# Recognition of a DUF2513 domain by a nanobody

A surface that mixes carboxylates with hydrocarbon sets a binder two tasks: to replace the water it strips from charged groups, and to fit the nonpolar side chains between them. The DUF2513 domain-containing protein of Parolsenella catena posed this problem on a largely helical face. Every structure and binding outcome described here came from computational prediction, and none from experiment.

Target sequence: MKRDLDLVRMILLEAEEADGRLDLSRFVDASHSLDLLGFHAAMMADAGLVDAEVGHAMGGRCSSVTVNRLTWAGEDYLDAIRSDTVWQRVKAAMRDTVGDTALSVVKEAGLALSLSLIKAKLGV

Starting nanobody sequence: QVQLVESGGGLVQAGGSLRLSCAASGSISDAYRVGWYRQAPGKQRELVAAIYSPGFITYADSVKGRFTLSRDNAKNTVYLQMNSLKPEDTAVYYCNVRNDERYWGQGTQVTVSS

Modelled complex:
Amino acid sequence: MKRDLDLVRMILLEAEEADGRLDLSRFVDASHSLDLLGFHAAMMADAGLVDAEVGHAMGGRCSSVTVNRLTWAGEDYLDAIRSDTVWQRVKAAMRDTVGDTALSVVKEAGLALSLSLIKAKLGV
Amino acid sequence: QVQLVESGGGLVQAGGSLRLSCAASGSISDAYRVGWYRQAPGKQRELVAAIYSPGFITYADSVKGRFTLSRDNAKNTVYLQMNSLKPEDTAVYYCNVRNDERYWGQGTQVTVSS
């Protein structure tokens, strides 16, 4: 399964908003299986973005996915791309660039665009 | 500042239908999340249905197959079509829009009699 950065951002936003632990099973739909959500939660935990628990049935299928909290690094990443305006511009820039982009590059692009927007509001 | 006004609530018999509308005072086309929450007396507010950017749609298990979420960006309006209503659907329904800020409507009462 390939990393979906829109899904990563959604998980971070929903986990930050949750009052406590976030059960990802509520986001299962026709296009997004529990296995897909578990895959992303595990990768996000490996990347140090979240503290997550992924359970598996005896057949190896994901049986539960919970995000306990964002880590400091998870909050930093989210801050760089939290704004809908910034995120849409980052995605547009990535579409103009061939291939997938590392999280560190996405974060730096989000920070640069966020700073530009702040400067515009301040009149500088 | 976006203002949200819900309408379409009321009293309906079990098995009936209602269509809730949420009119926004500004554009909602780029919002991160647009949808409906509900709160029954003595219970916590719960998600009913939401459209996430870029069009990812989620429904609570209790309403899947009975409720349909849609929106009309030209009218800045979100709709919740509620079919096969049950007494347990009785609640105040709140429109919610999230972009850089969170906006809530005043709520509209839905009462389903047996």
């Amino acid at each position: 399964m390939k990393r979906d950065l829109d899904l990563v951002r959604m998980i971070l936003l929903e986990a930050e908003e949750a009052d406590g632990r976030l059960d990802l099973s509520r986001f299962v739909d026709a296009s997004h299986s529990l296995d897909l959500l578990g895959f992303h939660a595990a990768m996000m935990a490996d990347a140090g973005l979240v503290d997550a628990e992924v359970g598996h049935a005896m057949g190896g299928r994901c049986s539960s996915v919970t995000v306990n909290r964002l880590t400091w690094a998870g909050e930093d990443y989210l801050d760089a791309i939290r704004s809908d305006t910034v995120w849409q511009r980052v995605k547009a820039a990535m579409r103009d660039t061939v291939g997938d982009t590392a999280l560190s590059v996405v974060k730096e692009a989000g920070l640069a665009l966020s700073l530009s927007l702040i400067k515009a509001k301040l009149g500088v | 500042q976006v203002q949200l006004v819900e309408s379409g609530g009321g009293l309906v018999q079990a098995g009936g239908s209602l269509r809730l509308s949420c009119a926004a005072s500004g554009s909602i086309s780029d919002a991160y999340r647009v949808g409906w929450y509900r709160q029954a007396p003595g219970k916590q507010r719960e998600l009913v249905a939401a459209i996430y950017s870029p069009g990812f749609i989620t429904y609570a298990d209790s309403v899947k197959g009975r409720f349909t979420l849609s929106r009309d960006n030209a009218k800045n309006t979100v709709y919740l079509q509620m079919n096969s209503l049950k007494p347990e659907d009785t609640a105040v329904y709140y429109c919610n829009v999230r972009n850089d800020e969170r906006y809530w409507g005043q709520g509209t009462q839905v009462t389903v009699s047996s």

Residues are numbered sequentially along each chain, without an antibody numbering scheme. Substitutions always refer to the binder. Each design was made from and compared with the template, the best design up to that point, beginning with the starting nanobody.

1. With Asp30Ser, the binder was predicted to bind about as well as before. This CDR1 residue only grazed target Asp84, whether as aspartate or serine. Removing a negative charge near another might have helped, but the contact was apparently too marginal to matter. The template was kept.

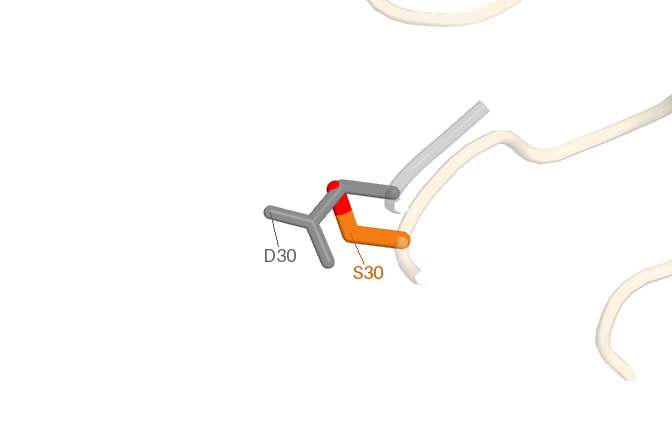
Asp30Ser, with no target residue near enough to draw; in the close-ups, old side chains are gray, new ones orange and target residues blue. Each close-up shows one of several predicted models, with close polar atoms joined by dashes; the discussion ignores those that don't recur across predictions.

2. In predicted binding, the Arg98Lys variant was unchanged. The CDR3 arginine had formed a salt bridge with target Glu17 while lying near the like charge of target Arg82. Lysine had neither interaction and only brushed Glu17, so the lost attraction and lost repulsion may have cancelled. Arg98 stayed.

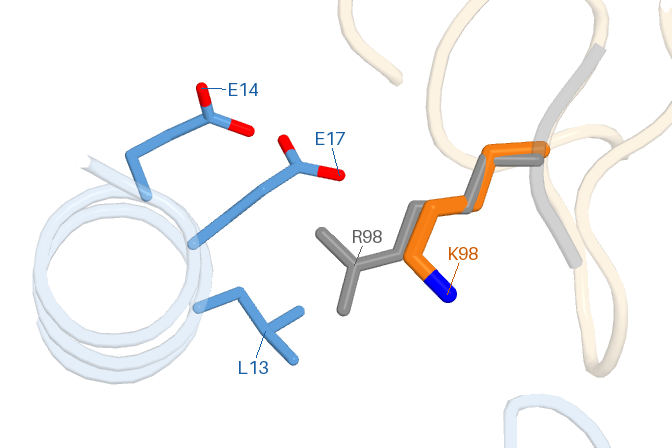
Arg98Lys beside target Leu13, Glu14 and Glu17.

3. Relative to the template, Thr58Phe was predicted to bind far worse. Threonine in CDR2 had rested against target Phe27. A second aromatic ring might have stacked there, but the binder could no longer be placed reliably, which suggested too little room. The substitution was dropped.

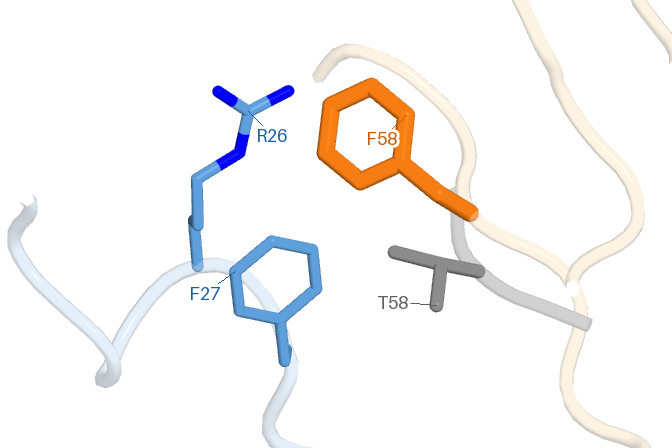
Thr58Phe beside target Arg26 and Phe27.

4. The predicted effect of Asn99Ile + Arg102Ile was stronger binding. In CDR3, Asn99 had skimmed target Asp84, whereas Ile99 made no lasting contact. Ile102 still lay against target Glu17 but gave up the arginine's salt bridge, and binder Arg98 gained a hydrogen bond to the backbone of target Leu13. These contacts did not clearly explain the gain, and neither substitution could be credited alone. This design became the template.

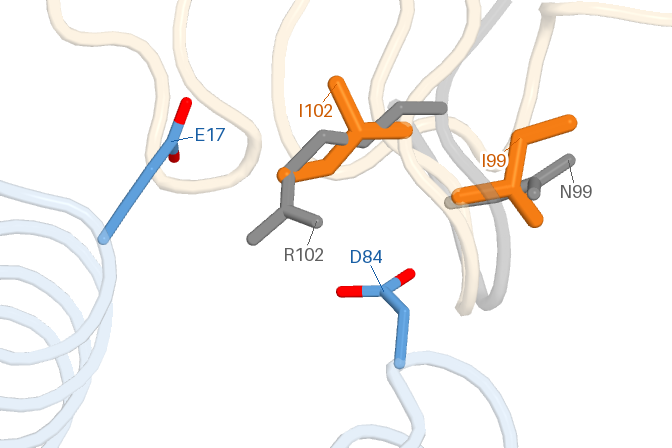
Asn99Ile + Arg102Ile with target Glu17 and Asp84.

5. With Tyr32Ser, the binder was predicted to bind better. The CDR1 tyrosine had covered target Met10, Leu13 and Glu14 and hydrogen-bonded to Glu14; serine only grazed target Arg9, Leu13 and Asp84. Binder Arg98 now lay against Leu13, formed a salt bridge with Glu14 and escaped target Arg82, while the backbone of binder Asp100 bonded to Asp84. Hydrogen bonds from binder Ser53 and Arg98 were lost. The ring had probably kept Arg98 from a better position. Ser32 was carried forward.

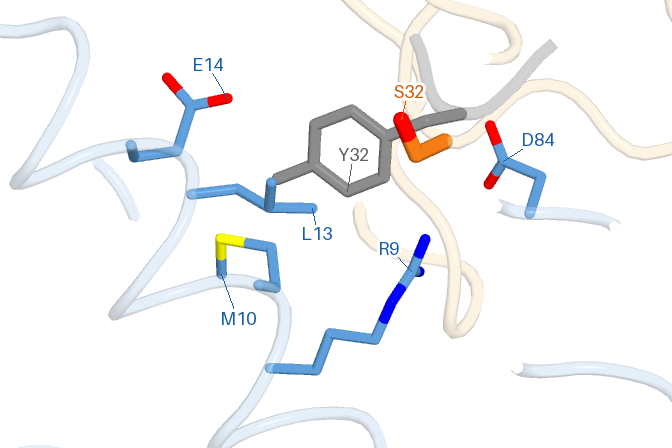
Tyr32Ser among target Arg9, Met10, Leu13, Glu14 and Asp84.

6. In predicted binding, the Ser32Gly + Ser53Thr variant was severely impaired. Both serines had made only light contacts, Ser53 in CDR2 with target Asp6 and Met10, yet no dependable arrangement of the complex emerged without them. Glycine may have loosened CDR1, or threonine's methyl group may have crowded CDR2; the two could not be separated. Both serines stayed.

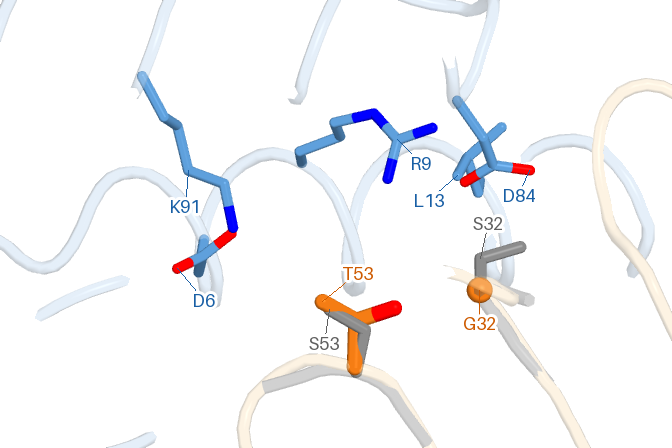
Ser32Gly + Ser53Thr with target Asp6, Arg9, Leu13, Asp84 and Lys91.

7. Relative to the template, Ile102Asn was expected to bind about the same. The amide replaced nonpolar contact with target Glu17 by a hydrogen bond, a natural match for a carboxylate. However, binder Asp100 lost its hydrogen bonds with target Asp84, perhaps offsetting the benefit. The template was unchanged.

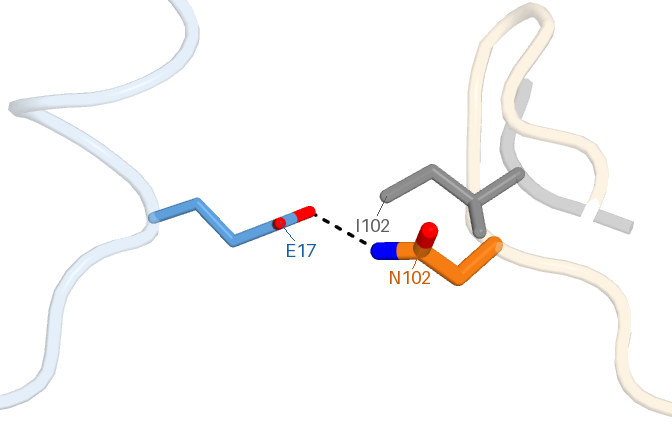
Ile102Asn beside target Glu17.

8. The predicted effect of Ile57Val was weaker binding. Both CDR2 residues made only glancing contact with target Asp29, but the backbone hydrogen bond from binder Asp100 to target Asp84 disappeared. The local contacts offered no explanation, although the extra carbon of isoleucine may have supported the loop. Ile57 was retained.

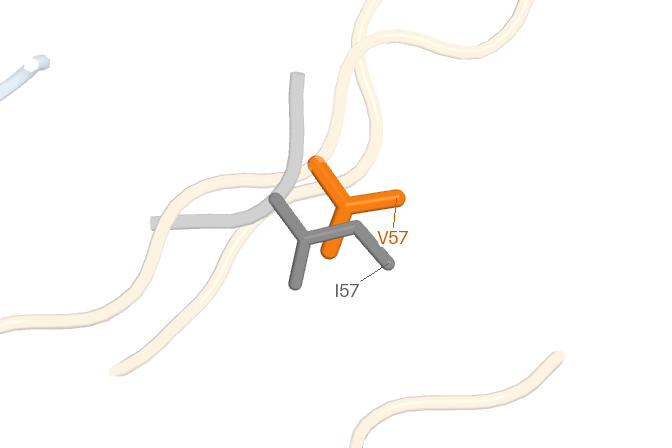
Ile57Val, with no target residue near enough to draw.

9. With Ser32Tyr + Pro54Leu, the binder was predicted to bind worse. Tyrosine again covered target Met10 and Leu13, hydrogen-bonding to Glu14 and the Met10 backbone, while leucine in CDR2 met target Asp6 and Met10 as proline had. Binder Arg98 lost its salt bridge with Glu14 and again lay near target Arg82. This largely reversed the rearrangement of design 5, though leucine might also have contributed. Neither was kept.

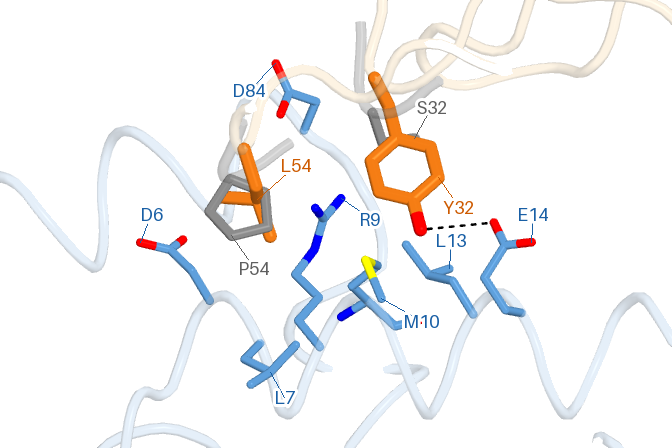
Ser32Tyr + Pro54Leu with target Asp6, Leu7, Arg9, Met10, Leu13, Glu14 and Asp84.

10. In predicted binding, the Tyr52Ile variant was impaired. The CDR2 ring had spanned target Met10, Glu14 and Phe27; isoleucine reached Leu13 instead of Phe27, and the binder shifted. Despite new CDR1 contacts, binder Phe56 also left Phe27, and binder Arg98 lost Leu13 and its salt bridge with Glu14. The ring's reach seemed to set the binder's orientation, and Tyr52 stayed.

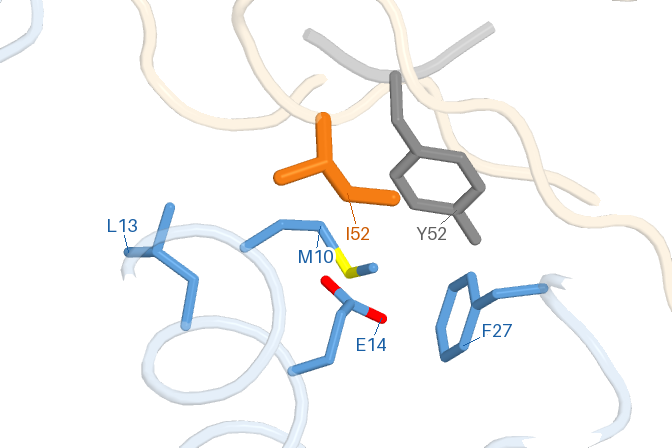
Tyr52Ile among target Met10, Leu13, Glu14 and Phe27.

11. Relative to the template, Ser32Tyr + Ile102Asn was predicted to bind worse. Asn102 hydrogen-bonded to target Glu17, and Tyr32 reclaimed target Met10, Leu13 and Glu14, at the expense of binder Arg98's contacts with the latter two. Since Ile102Asn alone had been neutral, tyrosine was the likelier cause, its own contacts apparently worth less than those it displaced. The pair was discarded.

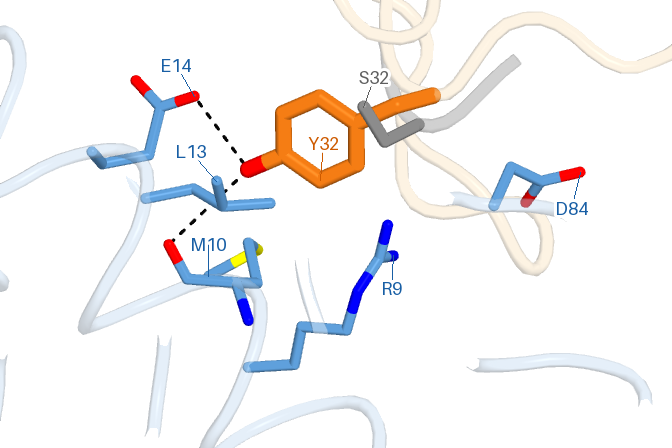
Ser32Tyr among target Arg9, Met10, Leu13, Glu14 and Asp84.

12. The predicted effect of Pro54Leu was much weaker binding. Proline had sat against target Asp6 and Met10, and with leucine the binder's position became uncertain. The compact ring probably fitted the helix surface while restraining CDR2. Why leucine did less harm alongside Tyr32 in design 9 was unclear. Pro54 stayed.

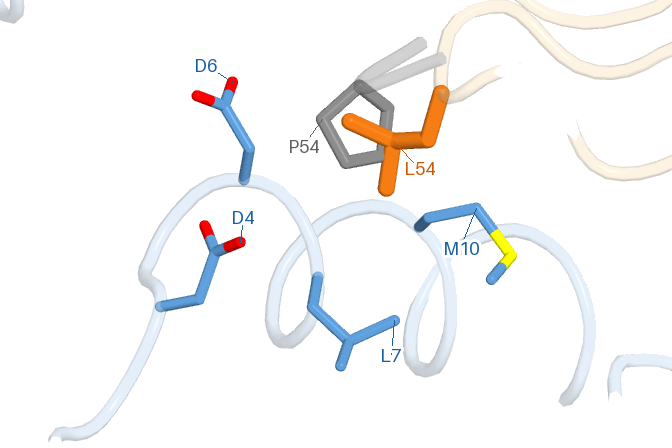
Pro54Leu beside target Asp4, Asp6, Leu7 and Met10.

13. With Ser53Gly + Arg98His, the binder was predicted to bind worse. Histidine, shorter and mostly uncharged, offered target Glu17 a hydrogen bond where arginine had formed salt bridges with both Glu14 and Glu17. The binder shifted: Gly53 moved from target Asp6 and Met10 toward Asp84 and Gln88, and binder Tyr52 and Phe56 left target Phe27. Lost charge pairing was a plausible cause, but glycine's share was unknown. Neither was adopted.

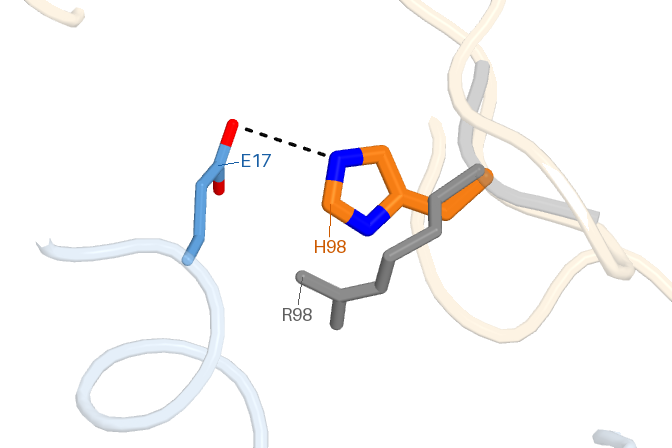
Arg98His beside target Glu17, with the old binder superimposed on the new pose.

14. In predicted binding, the Phe56Tyr variant was impaired. The CDR2 phenylalanine had nestled among target Leu7, Met10, Phe27, His32 and Leu37. Tyrosine kept Met10 and His32 but lay toward Asp29, away from the leucines and Phe27, and binder Asp100 lost its hydrogen bonds with target Asp84. A hydroxyl was probably costly to bury in this nonpolar patch. The template was kept.

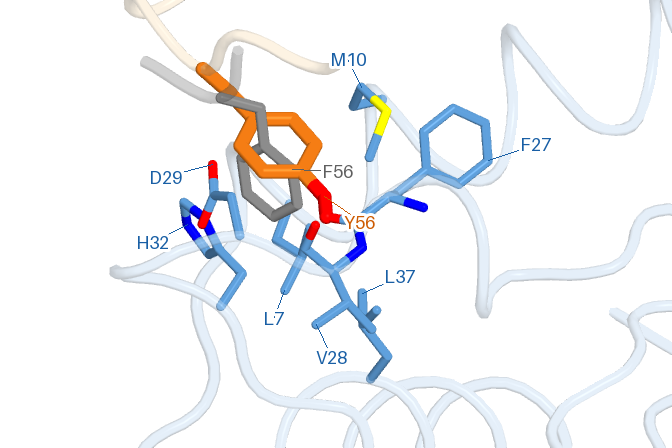
Phe56Tyr among target Leu7, Met10, Phe27, Val28, Asp29, His32 and Leu37.

15. Relative to the template, Thr58Glu was predicted to bind far worse. Threonine had lightly touched target Arg26 and Phe27. Glutamate formed a salt bridge with Arg26, and binder Tyr52 also hydrogen-bonded to that arginine, so the contacts did not account for the loss. Together with design 3, the result suggested that this position needed a small side chain. Thr58 stayed.

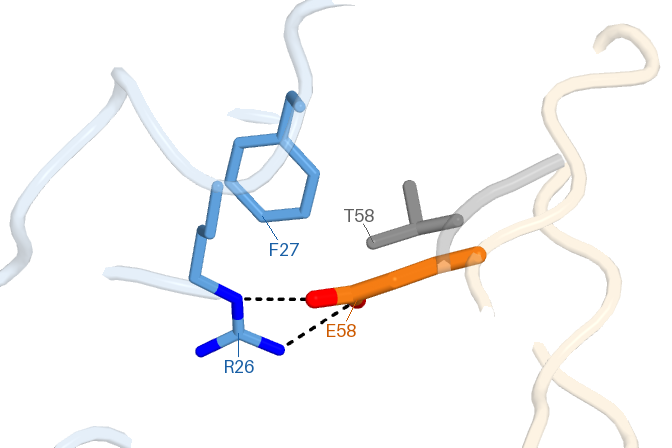
Thr58Glu beside target Arg26 and Phe27.

16. The predicted effect of Phe56Ile was stronger binding. Isoleucine touched less of the patch, keeping only target Phe27 and His32, but its neighbors gained. Binder Pro54 reached target Leu7, the backbone of binder Ile57 hydrogen-bonded to target Asp29, and binder Thr58 bonded to the backbone of target Arg26. A smaller, still nonpolar side chain apparently let CDR2 settle closer. This design became the template.

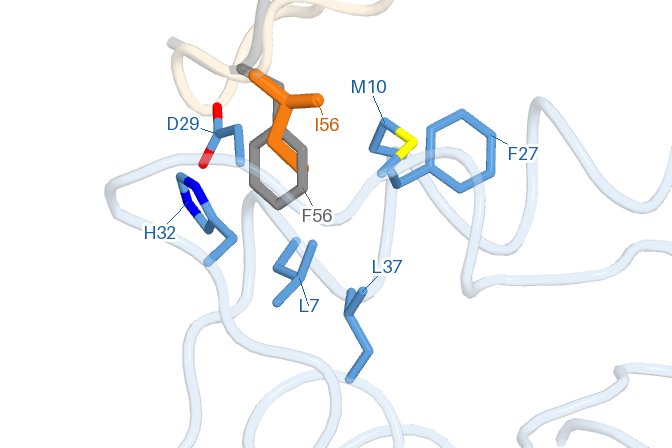
Phe56Ile among target Leu7, Met10, Phe27, Asp29, His32 and Leu37.

17. With Asp30Ser on this template, the binder was predicted to bind about as well as before. Residue 30 now lay against target Gln88, and serine preserved that contact. As in design 1, the charge seemed unimportant, and Asp30 remained.

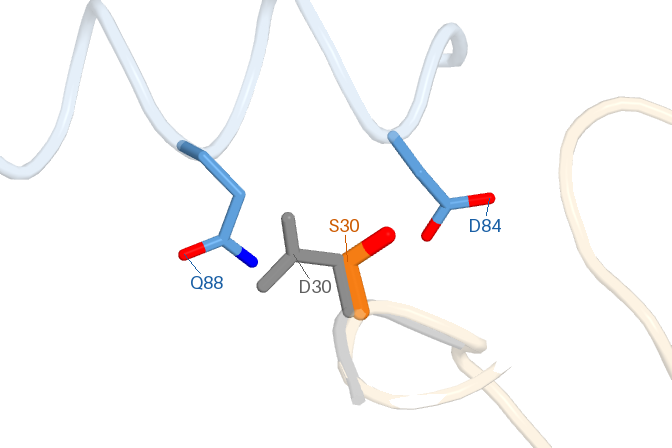
Asp30Ser near target Asp84 and Gln88.

18. In predicted binding, the Glu101Gly + Ile102Asn variant was improved. Asn102 hydrogen-bonded to target Glu17, which isoleucine had only grazed, while residue 101 had no persistent contact in either form. Glycine may have helped by removing negative charge near an acidic surface or by easing the CDR3 turn. Ile102Asn had been neutral on an earlier template, but Glu101Gly was never tried alone, so the credit belonged to the pair. Both were carried forward.

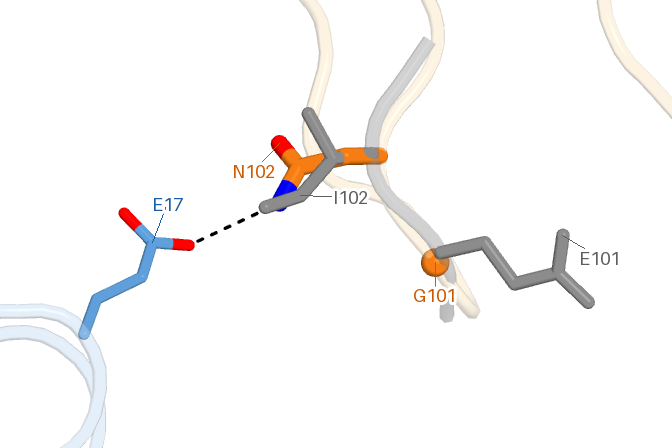
Glu101Gly + Ile102Asn with target Glu17.

19. Relative to the template, Pro54Phe was predicted to bind far worse. Phenylalanine kept proline's contacts with target Asp6, Leu7 and Met10 and added His32, but the backbone of binder Ile57 lost its hydrogen bond to target Asp29. As with leucine, added bulk or lost backbone restraint probably disturbed CDR2. Pro54 was retained.

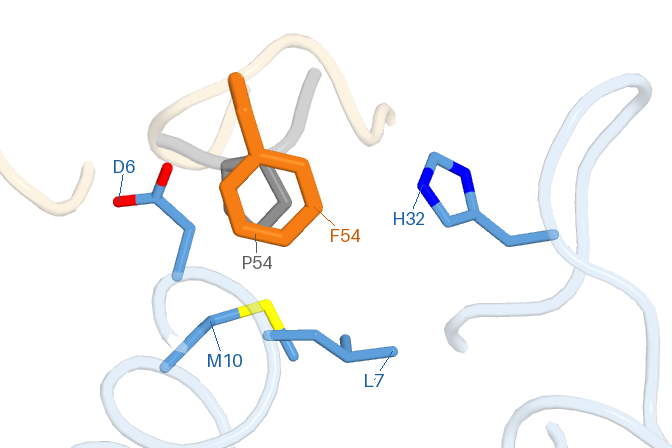
Pro54Phe among target Asp6, Leu7, Met10 and His32.

Design 18 was the best overall, differing from the start by Tyr32Ser + Phe56Ile + Asn99Ile + Glu101Gly + Arg102Asn. It was predicted to bind far better than the starting nanobody, and its interface was modelled with confidence.

Final sequence: QVQLVESGGGLVQAGGSLRLSCAASGSISDASRVGWYRQAPGKQRELVAAIYSPGIITYADSVKGRFTLSRDNAKNTVYLQMNSLKPEDTAVYYCNVRIDGNYWGQGTQVTVSS

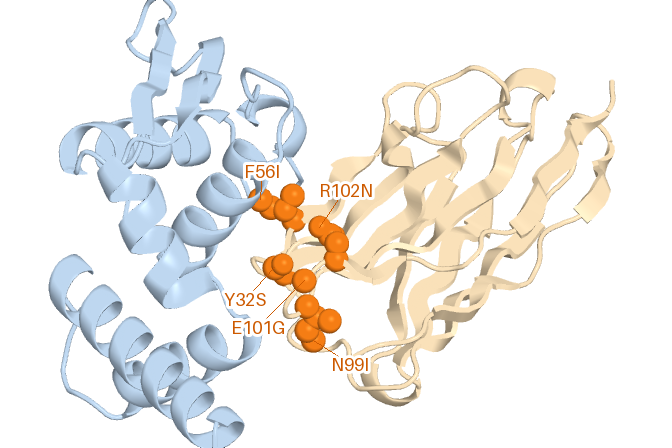
The final complex, with the target pale blue, the binder pale orange and side chains that differ from the start as orange spheres.

On this target, the predictions favored positive charge at Glu14 and Glu17, supplied by binder Arg33 and Arg98, with serine at binder position 32 apparently leaving Arg98 room. Binder Asn102, favored together with Gly101, added a hydrogen bond to Glu17. Nearby, binder Ile99 ended up against target Asp84, and binder Asp100 hydrogen-bonded to target Ser83, Asp84 and Thr85 despite the like charge of Asp84. Binder position 30 accepted aspartate or serine.

At the nonpolar patch of target Leu7, Met10 and Phe27, the predictions favored a closely fitted CDR2: an aromatic ring at 52, proline at 54, isoleucine at 56 and 57, and a small threonine at 58. In the final model this loop was also held by hydrogen bonds to target Asp6, Asp29 and the Arg26 backbone. The predictions disfavored tyrosine at binder positions 32 and 56, and larger side chains at 54 and 58, even where these made attractive contacts of their own. A side chain was best judged by what it allowed its neighbors to do as well as by what it touched.